The target was Bm9170, from Onchocercidae: MFDEDSASEQDENKPRTLFEERKRLMQERINSVKQSMLNLRIRLRETTTEVHRIFDRVTYLQNIADQDAENLIIELEESRRIRQKKILENRILLERSKCILDESLSLLAKFEEFVINGRERQQSPSLSSALTNDNKN

The starting design was an 80-residue minibinder: GLSAEERRREKDRLLRELLRAVERFRRNPARDLDAIMGQIEELGVGPDDVRDDLAAVARDFVDVVRAQRRAFRAIDRASR

Computed backbone of the complex, before any changes:
């Protein structure tokens, strides 16, 4: 059974049809952005889980080292030169990771600023760009 | 049990895993966040349309940063 009412909804009122097409396109864009955000949240949660696993493993190793500390004094003297080299290498890696964390914190601040600006626009009577000099963006 | 050398190798491996996780976070999720914010601005999407989603992303982002800082400090202590 062919439904003529369904087929004719787009036909003769172009201003109505154009408004409906633009509304549909905007909703598709909103949904695409929401899906991108959901995918990002999944990756962020996966990263958090991976980092928690690493933290738990380091804590376990530290507990073992604390239990064996008295027996390790003589072994550590022989390996002291190697440890000094590894300590220097670890400091270089930690310095790089601090730079990455600083970039991440800057991005977080930018994102928090974006959320605050969205709230201000939501409280404003206009949805247009009512941003002032006070909000440099 | 684990010997002192085995513990040292495992700590080095975990530090490298953490740095790889941080680098993936920097290159992929952070870049995607910038792209999403750009799409929102280009598309004219209003704050009401995506407010809850943005807040959720921000919270998950804070969780990652807090977890990373905690893990770096633990590894730094364990390396001293």

The site was largely helical. One side presented target residues such as M37, L44, V58 and L61, with charged side chains among them, and the other ran through L94, L101, F111 and F114. The binder lay across both with two helices. Below, residue names such as L61 belong to the target, and binder residues are given by position. Structures and outcomes alike were computed, so a prediction, not an assay, decided each comparison. Each variant was made from the best design up to that point, the working design, and compared with it.

The first variant changed A to I at position 4, early in helix 1, where alanine only grazed L72 and E75. With this mutation, predicted binding held steady, and the starting design was kept. Isoleucine found no lasting partner, so its extra hydrophobic surface probably went unused.

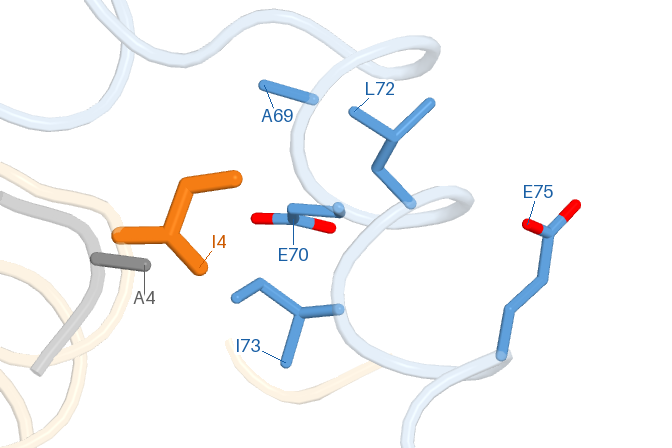
A to I at position 4, with the old side chain gray, the new one orange and target residues, including L72, I73 and E75, blue. Throughout, dashed lines are the polar contacts of just the one model drawn; the description keeps to bonds found in a majority of the models.

R to M at position 80 altered the binder's C-terminal residue, which had no stable contact with the target. The mutation seemed not to matter for predicted binding and was dropped. Methionine made no stable contact either, suggesting that the terminus lay outside the interface.

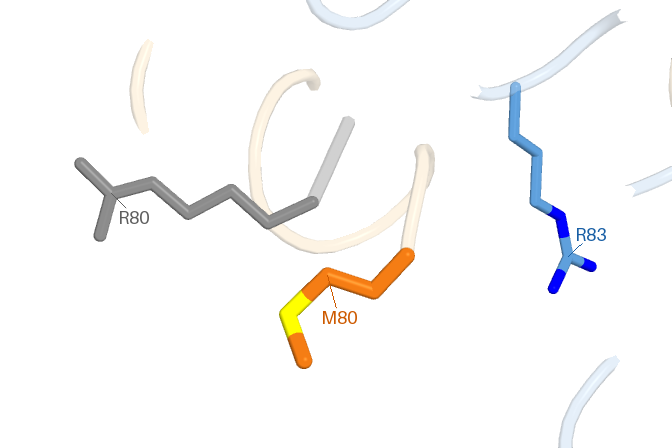
R to M at position 80, shown with target R83.

K to I at position 11 replaced a helix 1 lysine that rested against L61. This variant was predicted to bind more tightly and became the working design. Isoleucine kept the L61 contact, and farther away positions 47 and 54 reached V115. A branched, uncharged side chain probably suited the leucine surface better than a flexible, charged one.

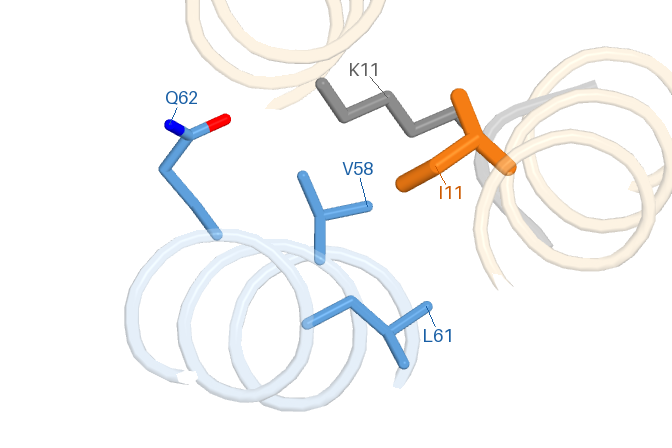
K to I at position 11, with target V58, L61 and Q62.

A to R at position 21 lengthened a helix 1 side chain that just brushed E50. It left computed binding unchanged and was not retained. Arginine formed a salt bridge with E50, but position 24 lost its own, so one ion pair apparently replaced another.

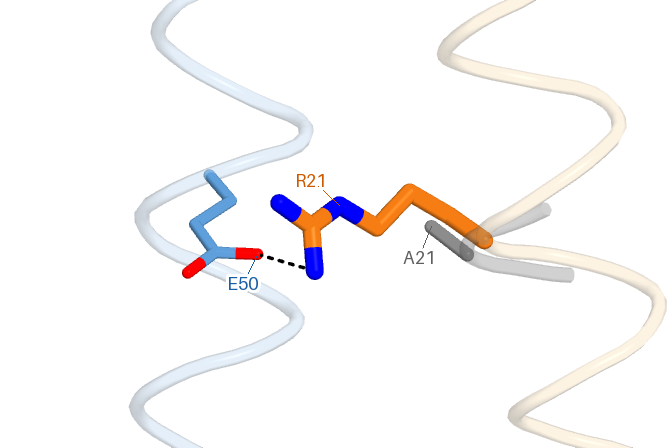
A to R at position 21, beside target E50.

In helix 2, L to A at position 54 shortened a side chain that touched F111, E112 and V115. With this mutation, predicted binding improved, and it was carried forward. Alanine kept F111 and V115 and exchanged E112 for M37, while positions 50 and 57 gained contacts with V33 and L40, respectively. The smaller residue may have let the helix settle closer to this hydrophobic surface.

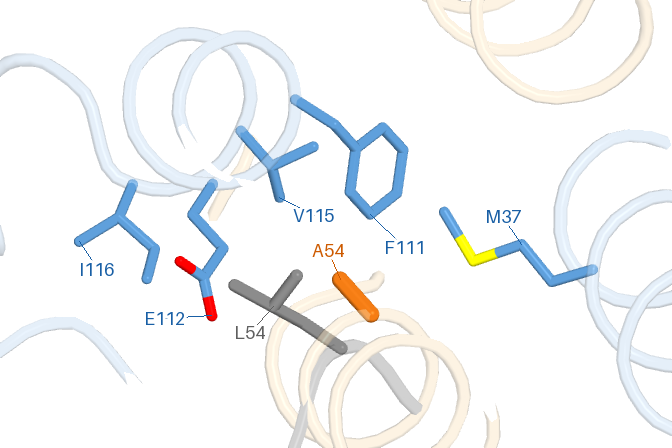
L to A at position 54, among target M37, F111, E112, V115 and I116.

I to M at position 40 changed a helix 1 residue lying against V33 and F114. The mutation appeared neutral for modelled binding, and isoleucine stayed. Methionine held both partners and added V115, but its greater flexibility may have offset the extra reach.

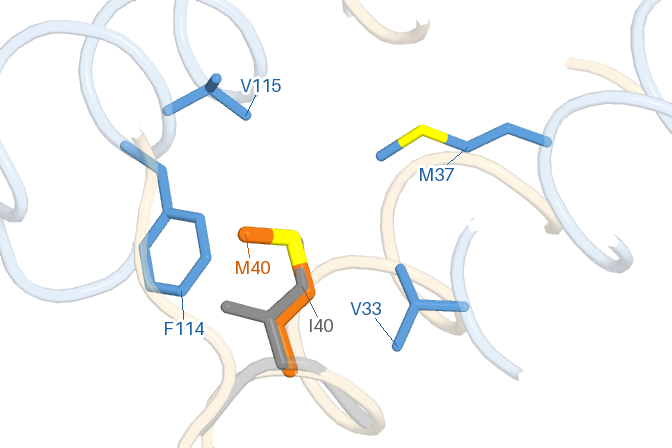
I to M at position 40, with target V33, M37, F114 and V115.

A to D at position 56 put an acid in helix 2 where alanine touched R41. In the prediction this variant was probably indistinguishable from the working design, which was kept. Aspartate paired with R41, while position 26 lost its salt bridge to E103. The new pair may have done little more than repay the cost of stripping water from its charges.

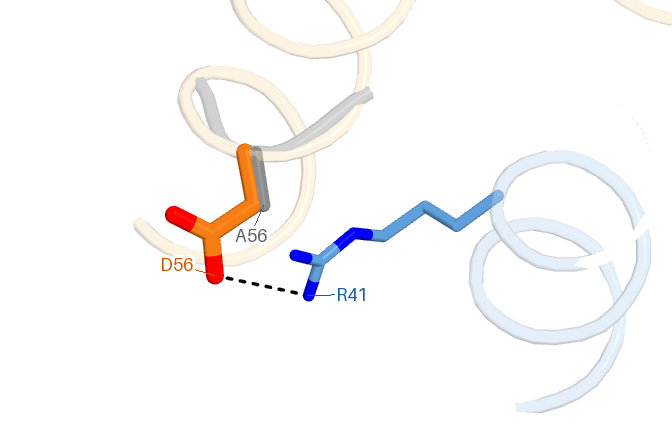
A to D at position 56, beside target R41.

S to K at position 3 lay in the N-terminal loop, where serine had no regular target partner. It left predicted affinity where it was and was set aside. Lysine also stayed unengaged, presumably too peripheral for its charge to count.

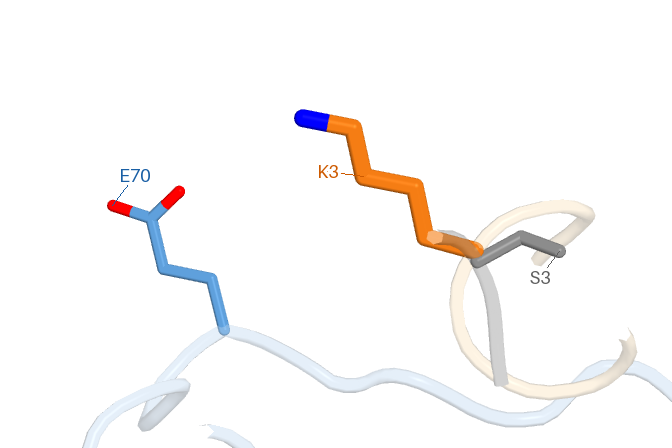
S to K at position 3, shown with target E70.

Q to E at position 68 added a charge to a helix 2 residue that contacted V51 and L101. With this mutation, computed binding stayed level, and glutamine was retained. Glutamate kept V51 but lost L101, which suggested that this particular contact contributed little.

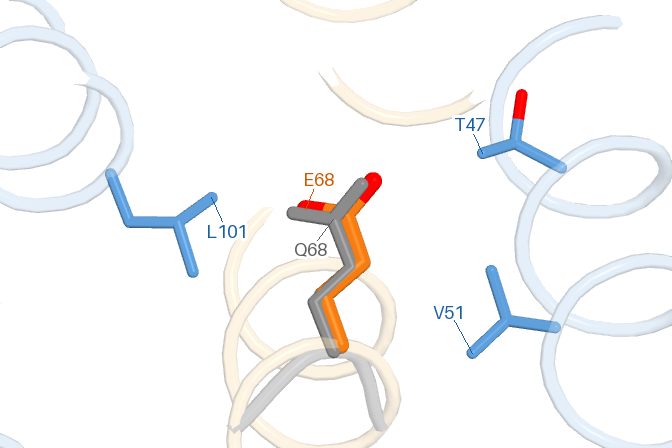
Q to E at position 68, with target T47, V51 and L101.

D to T at position 63 removed a helix 2 charge that only skimmed T48. The mutation seemed to have no bearing on predicted binding and was not adopted. Threonine met T48 just as lightly, so neither side chain was likely to supply much.

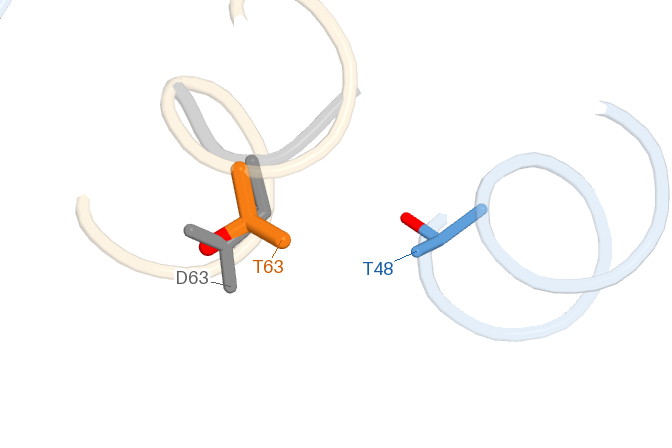
D to T at position 63, near target T48.

V to R at position 62 replaced a helix 2 valine that leaned on L127. The variant was computed to be probably tighter than the working design and took its place. Arginine lay against L108 and formed a salt bridge with E112. Positions 33 and 58 also reached L108, and position 36 reached F111. The long side chain plausibly served twice, covering leucine with its aliphatic stem and pairing with glutamate at its tip.

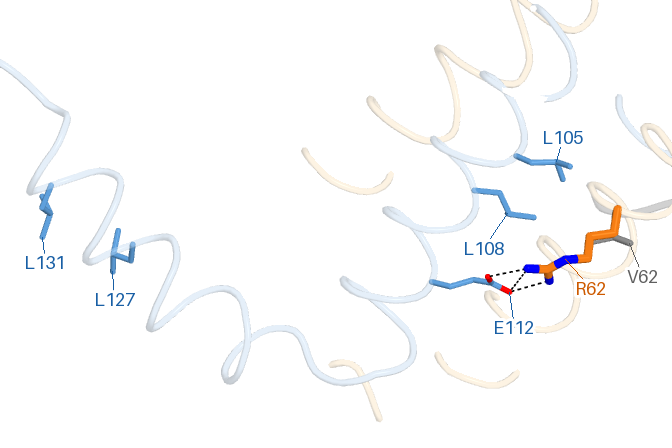
V to R at position 62, with target L105, L108, E112 and L127.

M to E at position 37 introduced an acid where helix 1 met F111 and F114. It left expected binding unchanged, and methionine remained. Glutamate still touched both rings and added a salt bridge to R121, which perhaps balanced the cost of placing a charge beside them.

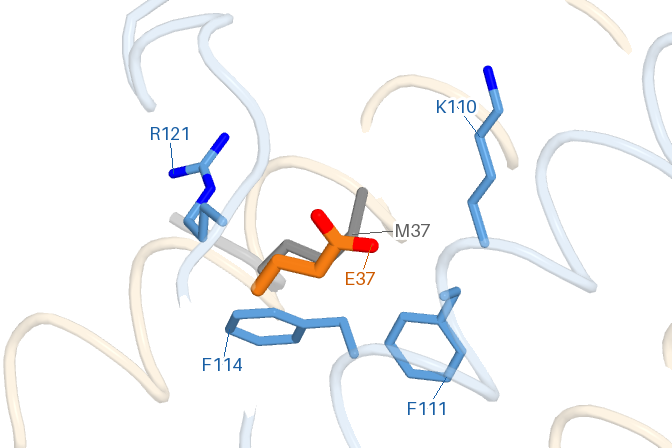
M to E at binder position 37, with target K110, F111, F114 and R121.

F to D at position 72 replaced a helix 2 ring that sat against L94, S97 and L101. With this mutation, predicted binding weakened, and it was rejected. Aspartate held none of those contacts. It was probably too short and too polar for this mostly hydrophobic patch.

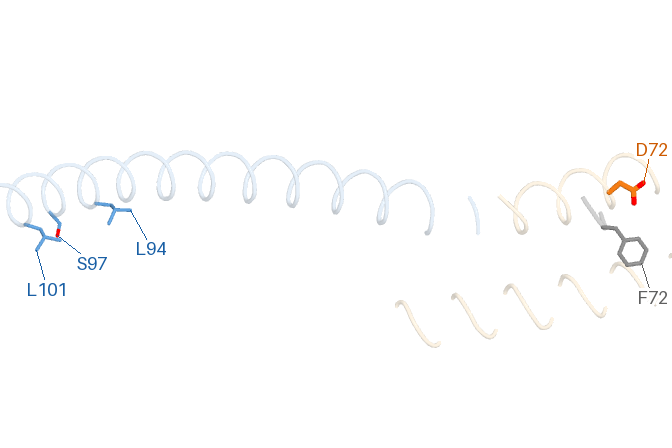
F to D at position 72, with target L94, S97 and L101.

F to H at position 72 exchanged the same phenylalanine, on L94, S97 and L101, for a polar ring. This seemed to make no difference to computed binding, and phenylalanine was kept. Histidine preserved those contacts, added K98 and hydrogen-bonded to S97. Taken with the aspartate result, this suggested that the patch needed a ring's worth of cover but tolerated some polarity.

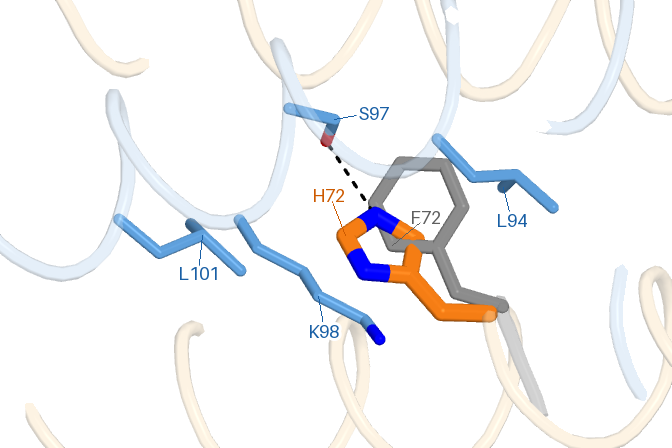
F to H at position 72, with target L94, S97, K98 and L101.

D to F at position 32 removed a helix 1 acid that touched L40 and paired with R43. Predicted affinity was probably no different from that of the working design, which stood. Phenylalanine lay against both residues, so added packing may have made up for the lost salt bridge.

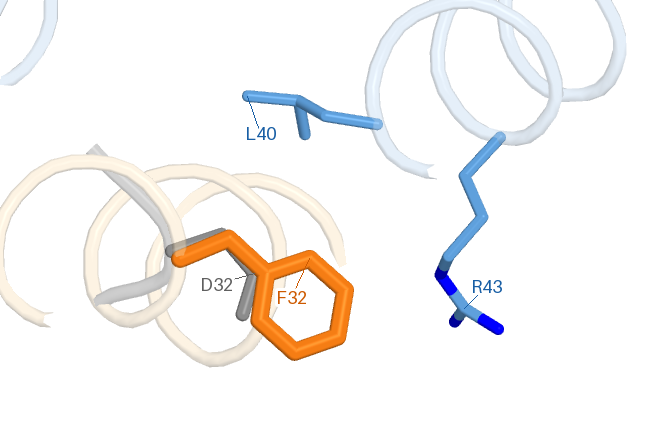
D to F at position 32, with target L40 and R43.

E to D at position 41 shortened a helix 1 acid in contact with F114. It did not shift modelled binding and was dropped. Aspartate still reached F114, implying that exact length mattered little there.

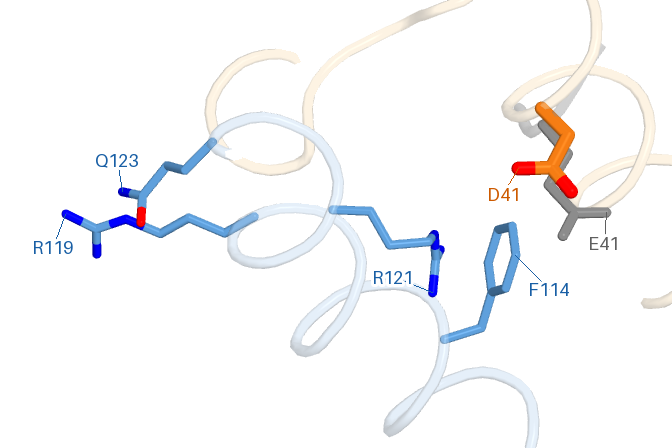
E to D at position 41, with target F114, R119, R121 and Q123.

F to I at position 61 changed a helix 2 residue that spanned L44, S104 and L108. With this mutation, predicted binding fell, and phenylalanine stayed. Isoleucine kept both leucines but lost S104, and positions 25, 29 and 33 lost contacts with L101, L44 and L108, respectively. The ring probably filled the space between the two sides of the site and supported helix 1 in a way that a smaller, branched residue could not.

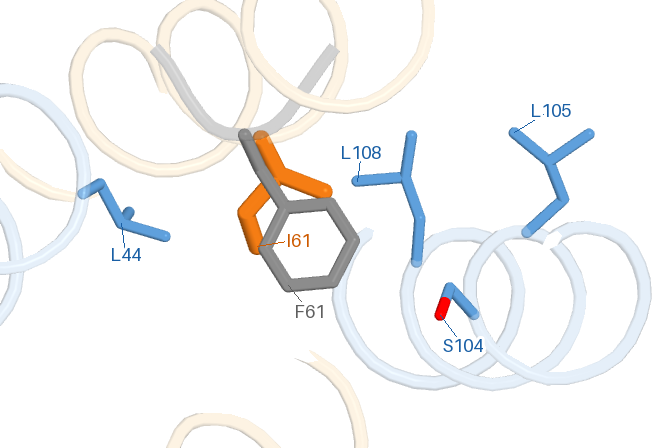
F to I at position 61, with target L44, S104, L105 and L108.

R to K at position 24 altered the helix 1 residue that formed a salt bridge with E50. The mutation appeared immaterial to predicted binding and was not kept. Lysine had no persistent target contact, so the bridge seemed dispensable, although new polar contacts from position 12 to N90 and position 76 to R91 may have compensated.

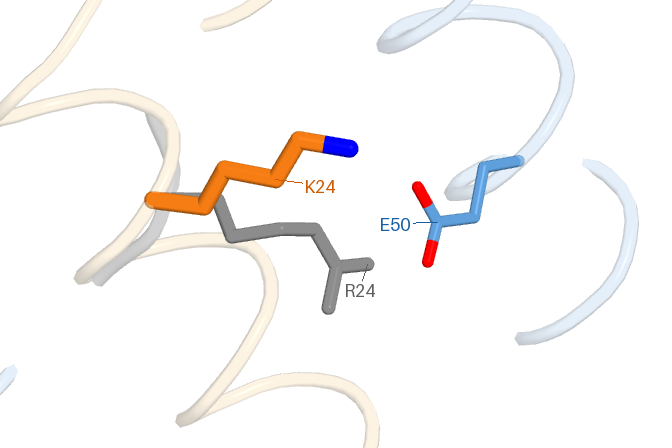
R to K at position 24, shown with target E50.

E to R at position 41 reversed the charge of the glutamate beside F114. The variant was predicted to bind about as well as the working design and did not replace it. Arginine touched F114 as both acids had, suggesting that this contact was indifferent to the sign of the charge.

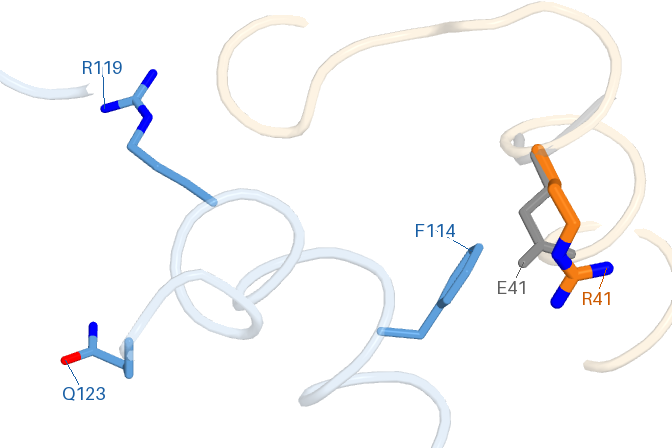
E to R at binder position 41, with target F114, R119 and Q123.

The best design combined K to I at position 11, L to A at position 54 and V to R at position 62. It was predicted to bind far better than the starting design, and its interface was modelled with confidence. Its sequence was: GLSAEERRREIDRLLRELLRAVERFRRNPARDLDAIMGQIEELGVGPDDVRDDAAAVARDFRDVVRAQRRAFRAIDRASR

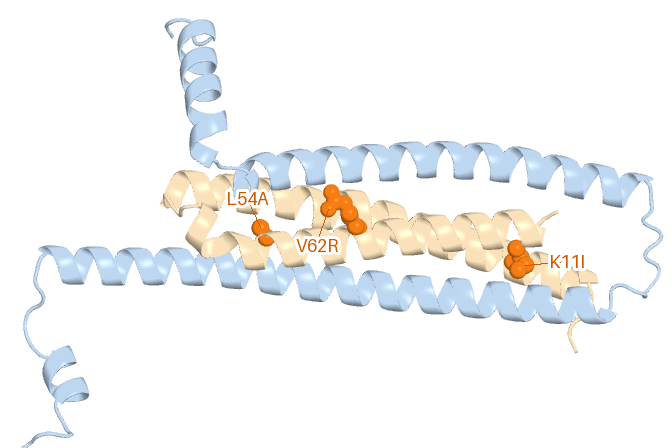
The final complex, with the target pale blue, the binder pale orange and the side chains that differ from the start as orange spheres.

Overall, the predictions favored a binder that covered the hydrophobic surfaces of Bm9170 with side chains of fitting size. Two rings in helix 2 helped carry the interface: phenylalanine at position 61, between L44, S104 and L108, and phenylalanine or histidine at position 72, on L94, S97 and L101. The models also preferred an aliphatic residue at position 11 against L61, a small one at position 54 against M37, F111 and V115, and arginine at position 62, where it both covered L108 and paired with E112.

The predictions argued against a short acid at position 72, a smaller branched residue at position 61, or a return to lysine at position 11, leucine at position 54 or valine at position 62. They gave no advantage to mutations near the binder's termini or to new salt bridges from positions 21, 37 and 56, so an added ion pair was not in itself enough to improve predicted binding.